# Mutations in an antibody Fv against a molybdopterin synthase sulfur carrier subunit

The target is the molybdopterin synthase sulfur carrier subunit from Gammaproteobacteria.

Target sequence: MEIQFYGVLQEVAGKRSTSFPLEEPTALVEVLERLQEQLPGLAAHMPRLACAIDDEIVPRTHTIEPGATLALLPPVSGG

Starting Fv, numbered sequentially along each chain: VH: EVQLVESGGGLVQPGGSLRLSCAASGFTFSDYSMNWVRQAPGKGLEWVSYIDDITGSTYYADSVKGRFTISRDNAKNSLYLQMNSLRAEDTAVYYCARAEHYIDDDGPAIIYDYWGQGTLVTVSS VL: DIVMTQSPLSLPVTPGEPASISCRSSQSLQYFPGIYTLDWYLQKPGQSPQLLIYLASNRLSGVPDRFSGSGSGTDFTLKISRVEAEDVGVYYCMQDLGRMTFGQGTRLEIK

In silico complex, binder last:
Amino acid sequence: MEIQFYGVLQEVAGKRSTSFPLEEPTALVEVLERLQEQLPGLAAHMPRLACAIDDEIVPRTHTIEPGATLALLPPVSGG
Amino acid sequence: EVQLVESGGGLVQPGGSLRLSCAASGFTFSDYSMNWVRQAPGKGLEWVSYIDDITGSTYYADSVKGRFTISRDNAKNSLYLQMNSLRAEDTAVYYCARAEHYIDDDGPAIIYDYWGQGTLVTVSS
Amino acid sequence: DIVMTQSPLSLPVTPGEPASISCRSSQSLQYFPGIYTLDWYLQKPGQSPQLLIYLASNRLSGVPDRFSGSGSGTDFTLKISRVEAEDVGVYYCMQDLGRMTFGQGTRLEIK
Repeated sequence: MEIQFYGVLQEVAGKRSTSFPLEEPTALVEVLERLQEQLPGLAAHMPRLACAIDDEIVPRTHTIEPGATLALLPPVSGG
Repeated sequence: EVQLVESGGGLVQPGGSLRLSCAASGFTFSDYSMNWVRQAPGKGLEWVSYIDDITGSTYYADSVKGRFTISRDNAKNSLYLQMNSLRAEDTAVYYCARAEHYIDDDGPAIIYDYWGQGTLVTVSS
Repeated sequence: DIVMTQSPLSLPVTPGEPASISCRSSQSLQYFPGIYTLDWYLQKPGQSPQLLIYLASNRLSGVPDRFSGSGSGTDFTLKISRVEAEDVGVYYCMQDLGRMTFGQGTRLEIK
């Protein structure tokens, strides 16, 4: 699957997107936990993120398929 | 109940300085980014400055950059605006506004759901 | 900075009639497909601004359903289906995709 970083998360991750291998359908909350282990800087932003799968906003209890695209959307603030 | 109370406004001569304060209560102040927004008499709203709660980064409108400094003291639940080299065009009511991070089915937002009642700054000879 | 242009600047309305306020931005306010960082505020006489609509079309909790927002890209509209006396004040659109900027304001008055 692919993870896309929006807004401030691009600076936190150092990139616009990353490949995130999944072998089976996985709860989004578990994907986020594993991603935080790789990118500890996400922890401060995590309570404020919306998640979109294939351009649709989804709750964190949603199951993500191995081939999907996950967008991580922090609130936008002008600055 | 969420409250924001501005103070420190008054009459000052051009070139002078003032320090505005915004006292916050009813919420965990350190969890929120904060803004100063001003309104000249009979005019519209103008954003002045922003301070990020996570990074501490500060941002300024071009009209005040280099003259105004936003800061916060989380231990005192207070936001500040140090205004130096004041000009007649800085005459306005100054509001502090809380940035609420709001997520629902419609997406992520920052909303400015609580504003103080404002403090008047008058810059005049 | 992103320039926000409102029209009309003055809007006299008969009570019970609809009202419509336009806001145009100098560049697209799209953050993500279907998400536009455009908010509407009302400042009633002698009061601080209050939020009505966020992300172009979402009413804040407690805002009457006679208020609705719509639009996309650079063109946005606030509608009031039936104006009431308590709706008097100045309406501002605001964007925060970039540095926060406001429209000039639309003064809604009862005629």

All structures and binding outcomes described here are computed predictions, not measurements.

## VH Y50→F + VL L97→F

With VH Y50→F + VL L97→F, the modelled interface is essentially unchanged, so the starting design remains the reference for comparison. In CDR-H2, phenylalanine lacks the hydroxyl that bonds to target S77, suggesting that this bond is dispensable. In CDR-L3, VL position 97 loses only a glancing contact with target V76.

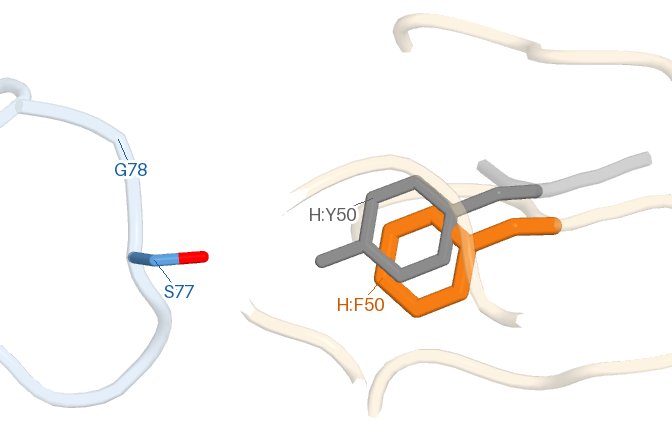
VH Y50→F beside target S77 and G78, with the old side chain gray, the new one orange and the target residues blue. Only one of the repeated predictions is pictured each time, with dashes for its possible hydrogen bonds; the text goes by what most predictions agree on, which may be fewer bonds.

## VL Y31→L

VL Y31→L makes the modelled interaction much weaker. This CDR-L1 tyrosine rests against target L73 and V76 and hydrogen-bonds to the backbone of target P74. Leucine offers neither ring nor hydroxyl, a plausible cause, although the mutant cannot be placed reliably on the target.

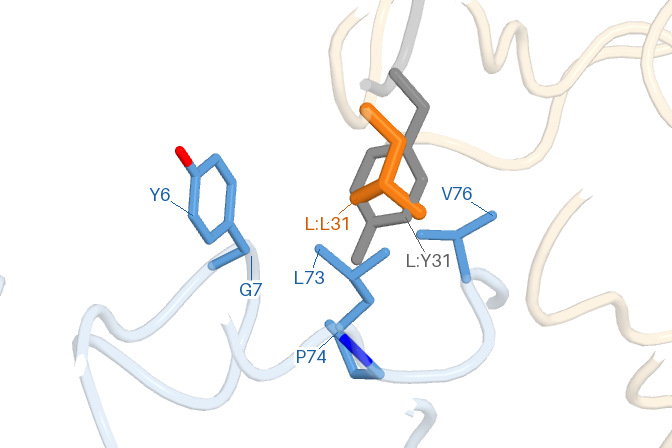
VL Y31→L with target L73, P74 and V76.

## VL F32→P

After VL F32→P, the modelled interface deteriorates sharply. The CDR-L1 phenylalanine covers target Y6, A52, D55, A71 and L73, a largely nonpolar patch formed mostly by strands. Proline probably covers too little of it and may distort the loop; the binding orientation becomes uncertain.

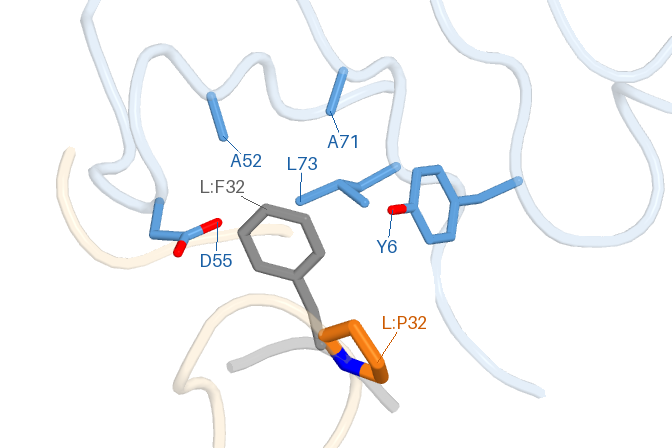
VL F32→P with target Y6, A52, D55, A71 and L73.

## VH Y50→H

VH Y50→H leaves the modelled interaction about as strong as before and is not retained. Histidine only brushes target S77, where tyrosine makes a hydrogen bond. This single mutation supports the inference that the bond contributes little.

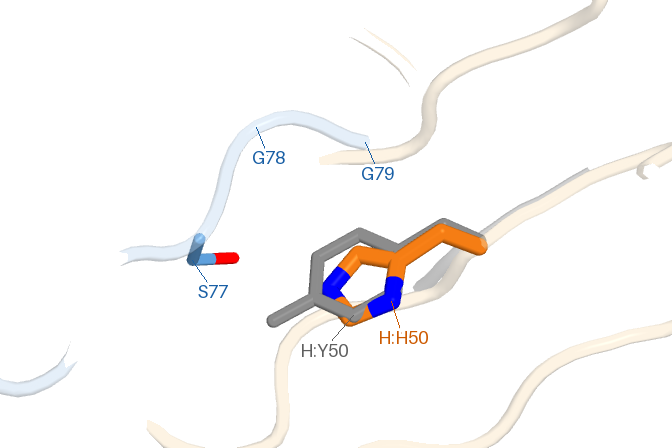
VH Y50→H beside target S77, G78 and G79.

## VH D53→N + VH G107→L

The modelled interface holds steady under VH D53→N + VH G107→L, and the reference stands. In CDR-H2, neutral asparagine turns a salt bridge with target R48 into a hydrogen bond. The CDR-H3 leucine grazes target A50 as well as I57, while VH I103 loses its packing against target R48, L49 and A50. The contacts do not explain why these losses cost so little.

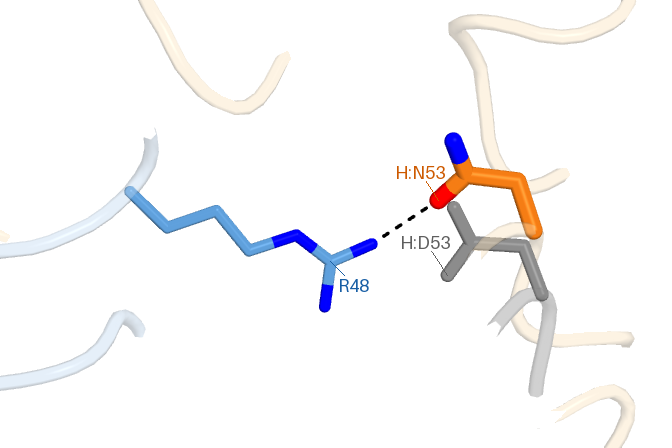
VH D53→N beside target R48.

## VH I103→S + VH A109→I + VL D96→G

Combining VH I103→S + VH A109→I + VL D96→G greatly weakens the modelled interaction. In the reference, VH I103 lies against target R48, L49 and A50, VH A109 skims target P75, and VL D96 in CDR-L3 shares a backbone hydrogen bond with target G78. Serine removes nonpolar surface and glycine may loosen its loop, but the mutant has no dependable structure and no one mutation can be blamed.

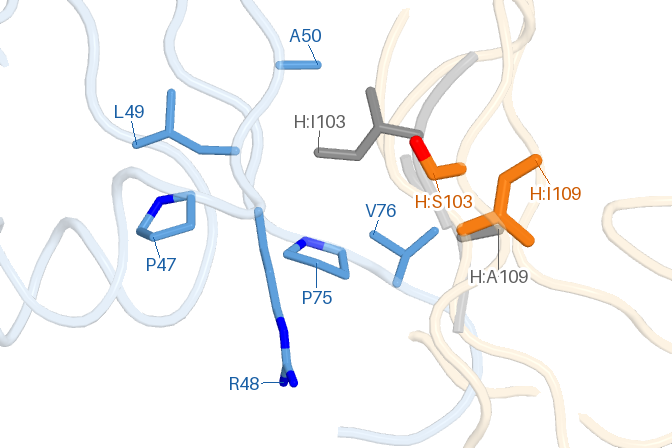
VH I103→S + VH A109→I with target R48, L49, A50 and P75.

## VH I110→T

With VH I110→T, the modelled interface improves, and this mutant becomes the reference. The CDR-H3 isoleucine packs against target P75, V76 and S77, whereas threonine hydrogen-bonds to the backbone of target V76. Threonine keeps a branched shape and adds a hydroxyl, which probably suits a target loop with backbone groups available for pairing.

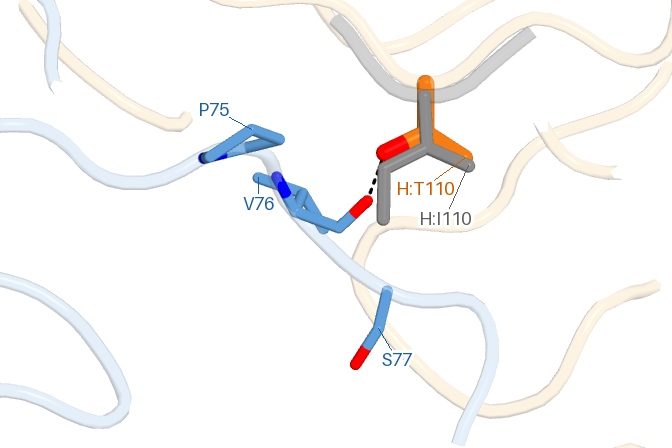
VH I110→T with target P75, V76 and S77.

## VH T110→I + VH Y112→L + VL L97→F

The modelled interaction gets weaker with VH T110→I + VH Y112→L + VL L97→F. The reversion trades the bond to target V76 for the earlier packing, VH position 112 loses a faint contact with target G78, and VL position 97 stays marginal. Packing also disappears between VH P108 and target P74 and P75, and between VL Y31 and target Y6. Given the preceding mutant, the reversion is a likely contributor.

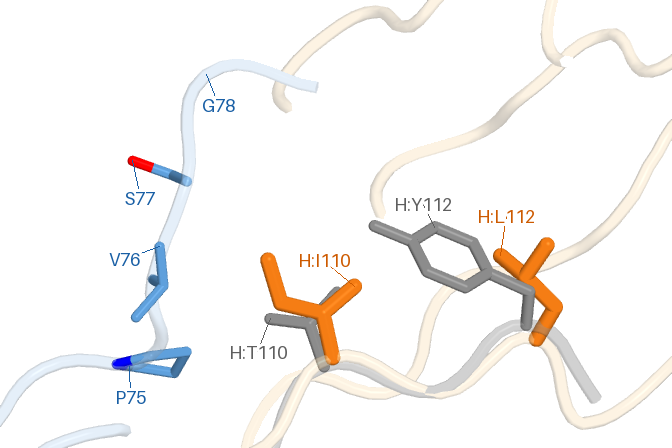
VH T110→I + VH Y112→L along target P75 to G78.

## VL Y31→M + VL L97→W + VL G98→H

VL Y31→M + VL L97→W + VL G98→H causes a large deterioration of the modelled interface. Methionine still meets target V76 but loses target Y6, L73 and the bond to P74. Tryptophan now packs against target V76, and histidine grazes only target G79, where glycine skims S77 to G79. A regained bond from VH Y50 to target S77 does not compensate. Losing the tyrosine is a plausible cause, though not isolated here.

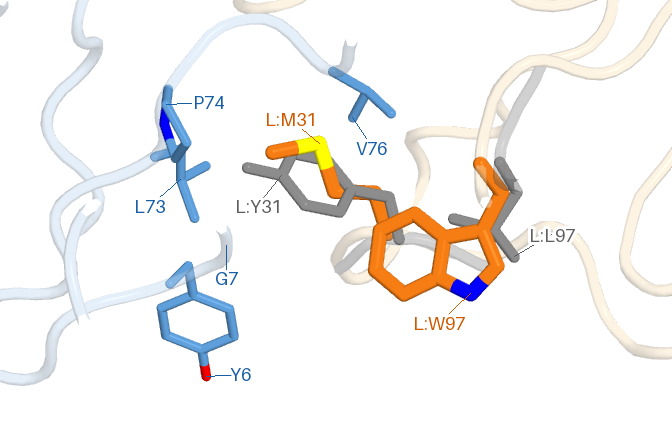
VL Y31→M + VL L97→W with target Y6, L73, P74 and V76.

## VH T55→D + VL F32→Y + VL R99→H

With VH T55→D + VL F32→Y + VL R99→H, the modelled interaction gets stronger, and all three mutations enter the reference. VL Y32 preserves the phenylalanine's packing and adds a hydrogen bond to the backbone of target D55. VH position 55 makes no persistent contact before or after, while VL H99 lightly meets target G78 in addition to G79. The new bond is the most visible explanation, but the gain belongs to the combination.

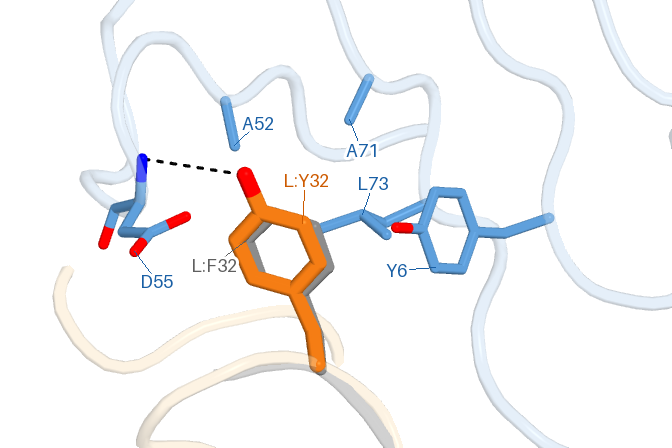
VL F32→Y with target Y6, A52, D55, A71 and L73.

## VH I103→N

VH I103→N makes little difference to the modelled interface and is not carried forward. Asparagine keeps the contact with target R48 but loses target L49, so a nonpolar side chain appears inessential here.

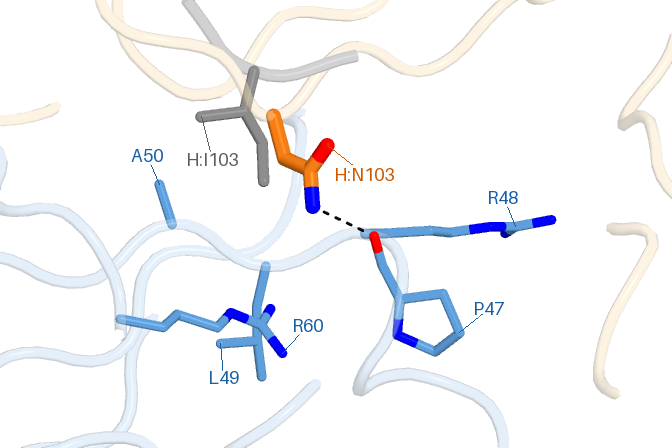
VH I103→N near target R48, L49 and A50.

## VL Y31→S

Under VL Y31→S, the modelled interaction becomes far weaker. Serine reaches only target V76, giving up target Y6, L73 and P74. Neighbouring VL Y32 switches its hydrogen bond from target D55 to P74 and leaves target A52. Although VL D96 regains its bond to target G78, the ring at VL position 31 seems necessary, perhaps also for positioning its neighbour.

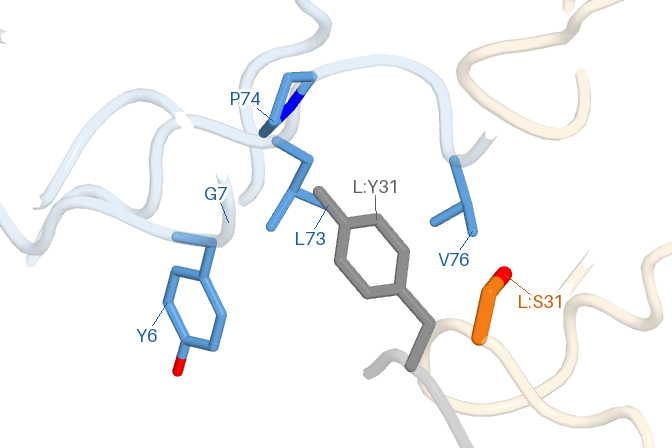
VL Y31→S with target Y6, L73, P74 and V76.

## VH Y59→F + VL Y32→R

The modelled interface deteriorates severely with VH Y59→F + VL Y32→R, and no reliable complex emerges. In CDR-H2, phenylalanine preserves the ring that meets target G79 in the reference. Arginine is the more suspect change, bringing a flexible, charged chain to the mostly nonpolar patch under VL Y32, even with target D55 nearby.

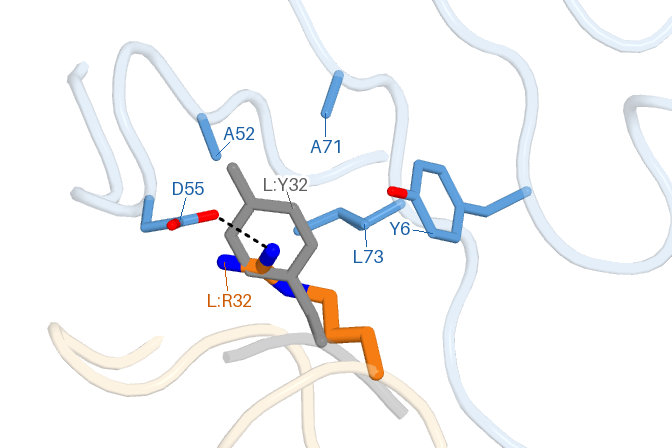
VL Y32→R with target Y6, A52, D55, A71 and L73.

## VH D53→E + VL Y32→P + VL G98→Q

VH D53→E + VL Y32→P + VL G98→Q yields a much weaker modelled interaction, with the Fv's placement unresolved. Glutamate lengthens the side chain paired with target R48, and glutamine adds bulk beside target S77 and G78. Either may matter, but proline at VL position 32 is already damaging on its own in the starting design.

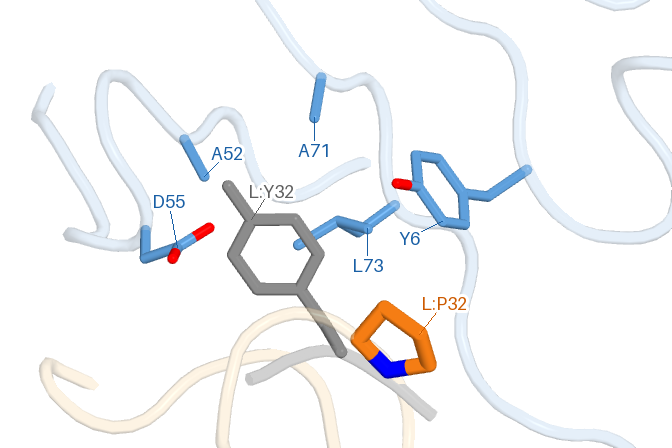
VL Y32→P with target Y6, A52, D55, A71 and L73.

## VH I103→V + VH A109→I

VH I103→V + VH A109→I improves the modelled interface, giving a new reference. The smaller valine contacts target A50 as well as R48 and L49, while VH position 109 still only skims target P75. VH T110 and VL D96 gain packing against target V76, and VL D96 recovers its backbone bond to target G78. The pair may help the loops settle against the target, though their effects cannot be separated.

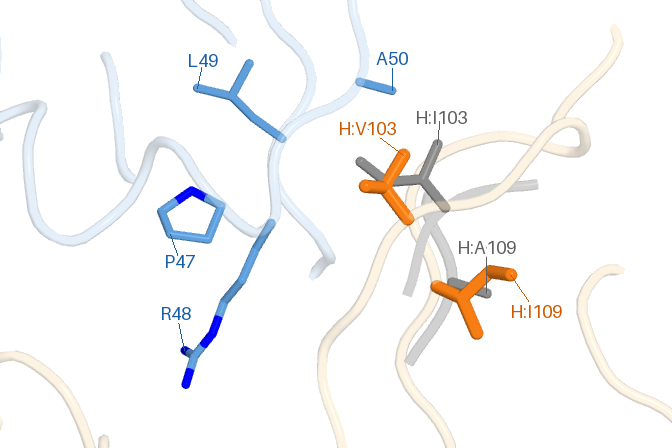
VH I103→V + VH A109→I with target P47 to A50.

## VL Y31→L + VL Y32→N + VL P33→S

With VL Y31→L + VL Y32→N + VL P33→S, the modelled interaction weakens drastically, and its geometry is uncertain. CDR-L1 loses both rings around target Y6 and L73, the hydroxyls suited to bonding with target P74 and D55, and a proline resting on target D55. The result fits the earlier sensitivity of both aromatic positions.

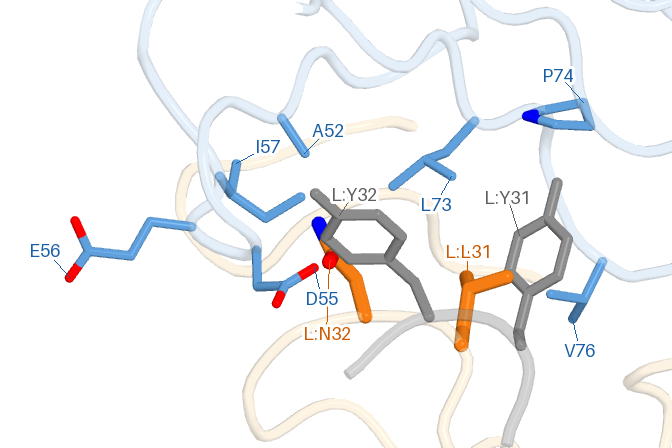
VL Y31→L + VL Y32→N with target A52, D55, L73, P74 and V76.

## VH Y59→G + VH P108→M

After VH Y59→G + VH P108→M, the modelled interface deteriorates greatly. Glycine loses target G79, and methionine keeps none of the CDR-H3 proline's packing against target A50, L73, P74 and P75. The Fv appears to shift: VH I54 and H101 stop packing against target R48, and VH Y50 leaves target S77. New contacts, including a salt bridge from VH E100 to target R48, do not make up the loss. Either mutation could be responsible.

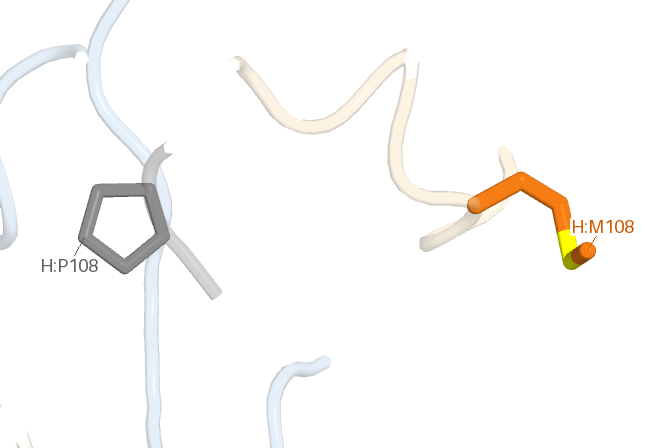
VH P108→M, with the old binder superimposed on the new pose.

## The resulting design and the target's preferences

The best design carries VH T55→D + VH I103→V + VH A109→I + VH I110→T + VL F32→Y + VL R99→H, and its modelled interface is far better than the starting one.

Final Fv: VH: EVQLVESGGGLVQPGGSLRLSCAASGFTFSDYSMNWVRQAPGKGLEWVSYIDDIDGSTYYADSVKGRFTISRDNAKNSLYLQMNSLRAEDTAVYYCARAEHYVDDDGPITIYDYWGQGTLVTVSS VL: DIVMTQSPLSLPVTPGEPASISCRSSQSLQYYPGIYTLDWYLQKPGQSPQLLIYLASNRLSGVPDRFSGSGSGTDFTLKISRVEAEDVGVYYCMQDLGHMTFGQGTRLEIK

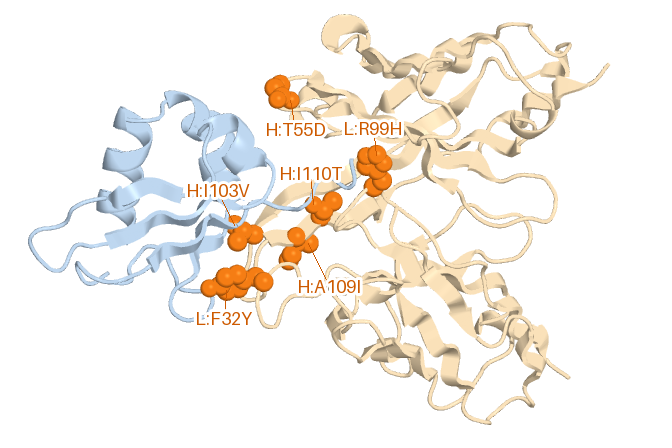
The whole final complex, with the target pale blue, the binder pale orange and side chains that differ from the start as orange spheres.

Above all, the predictions favor adjacent aromatic residues, VL Y31 and Y32, covering the surface around target Y6 and L73 while bonding to the target backbone at P74 and D55. Along the target's C-terminal tail, they favor a small hydroxyl side chain, VH T110, at target V76. The best design also pairs the backbones of VL D96 and M100 with target G78, and bonds VL H99 to target G79.

Around target R48, the favored design places acidic VH D53, the backbone of VH D31, and packing from VH I54, H101 and V103, with compact VH P108 against target A50 and L73 to P75. VH positions 50, 53 and 103 tolerate some substitution. The predictions argue against nonaromatic residues at VL positions 31 and 32 and, with less certainty about the individual cause, against removing the VH Y59 ring together with VH P108.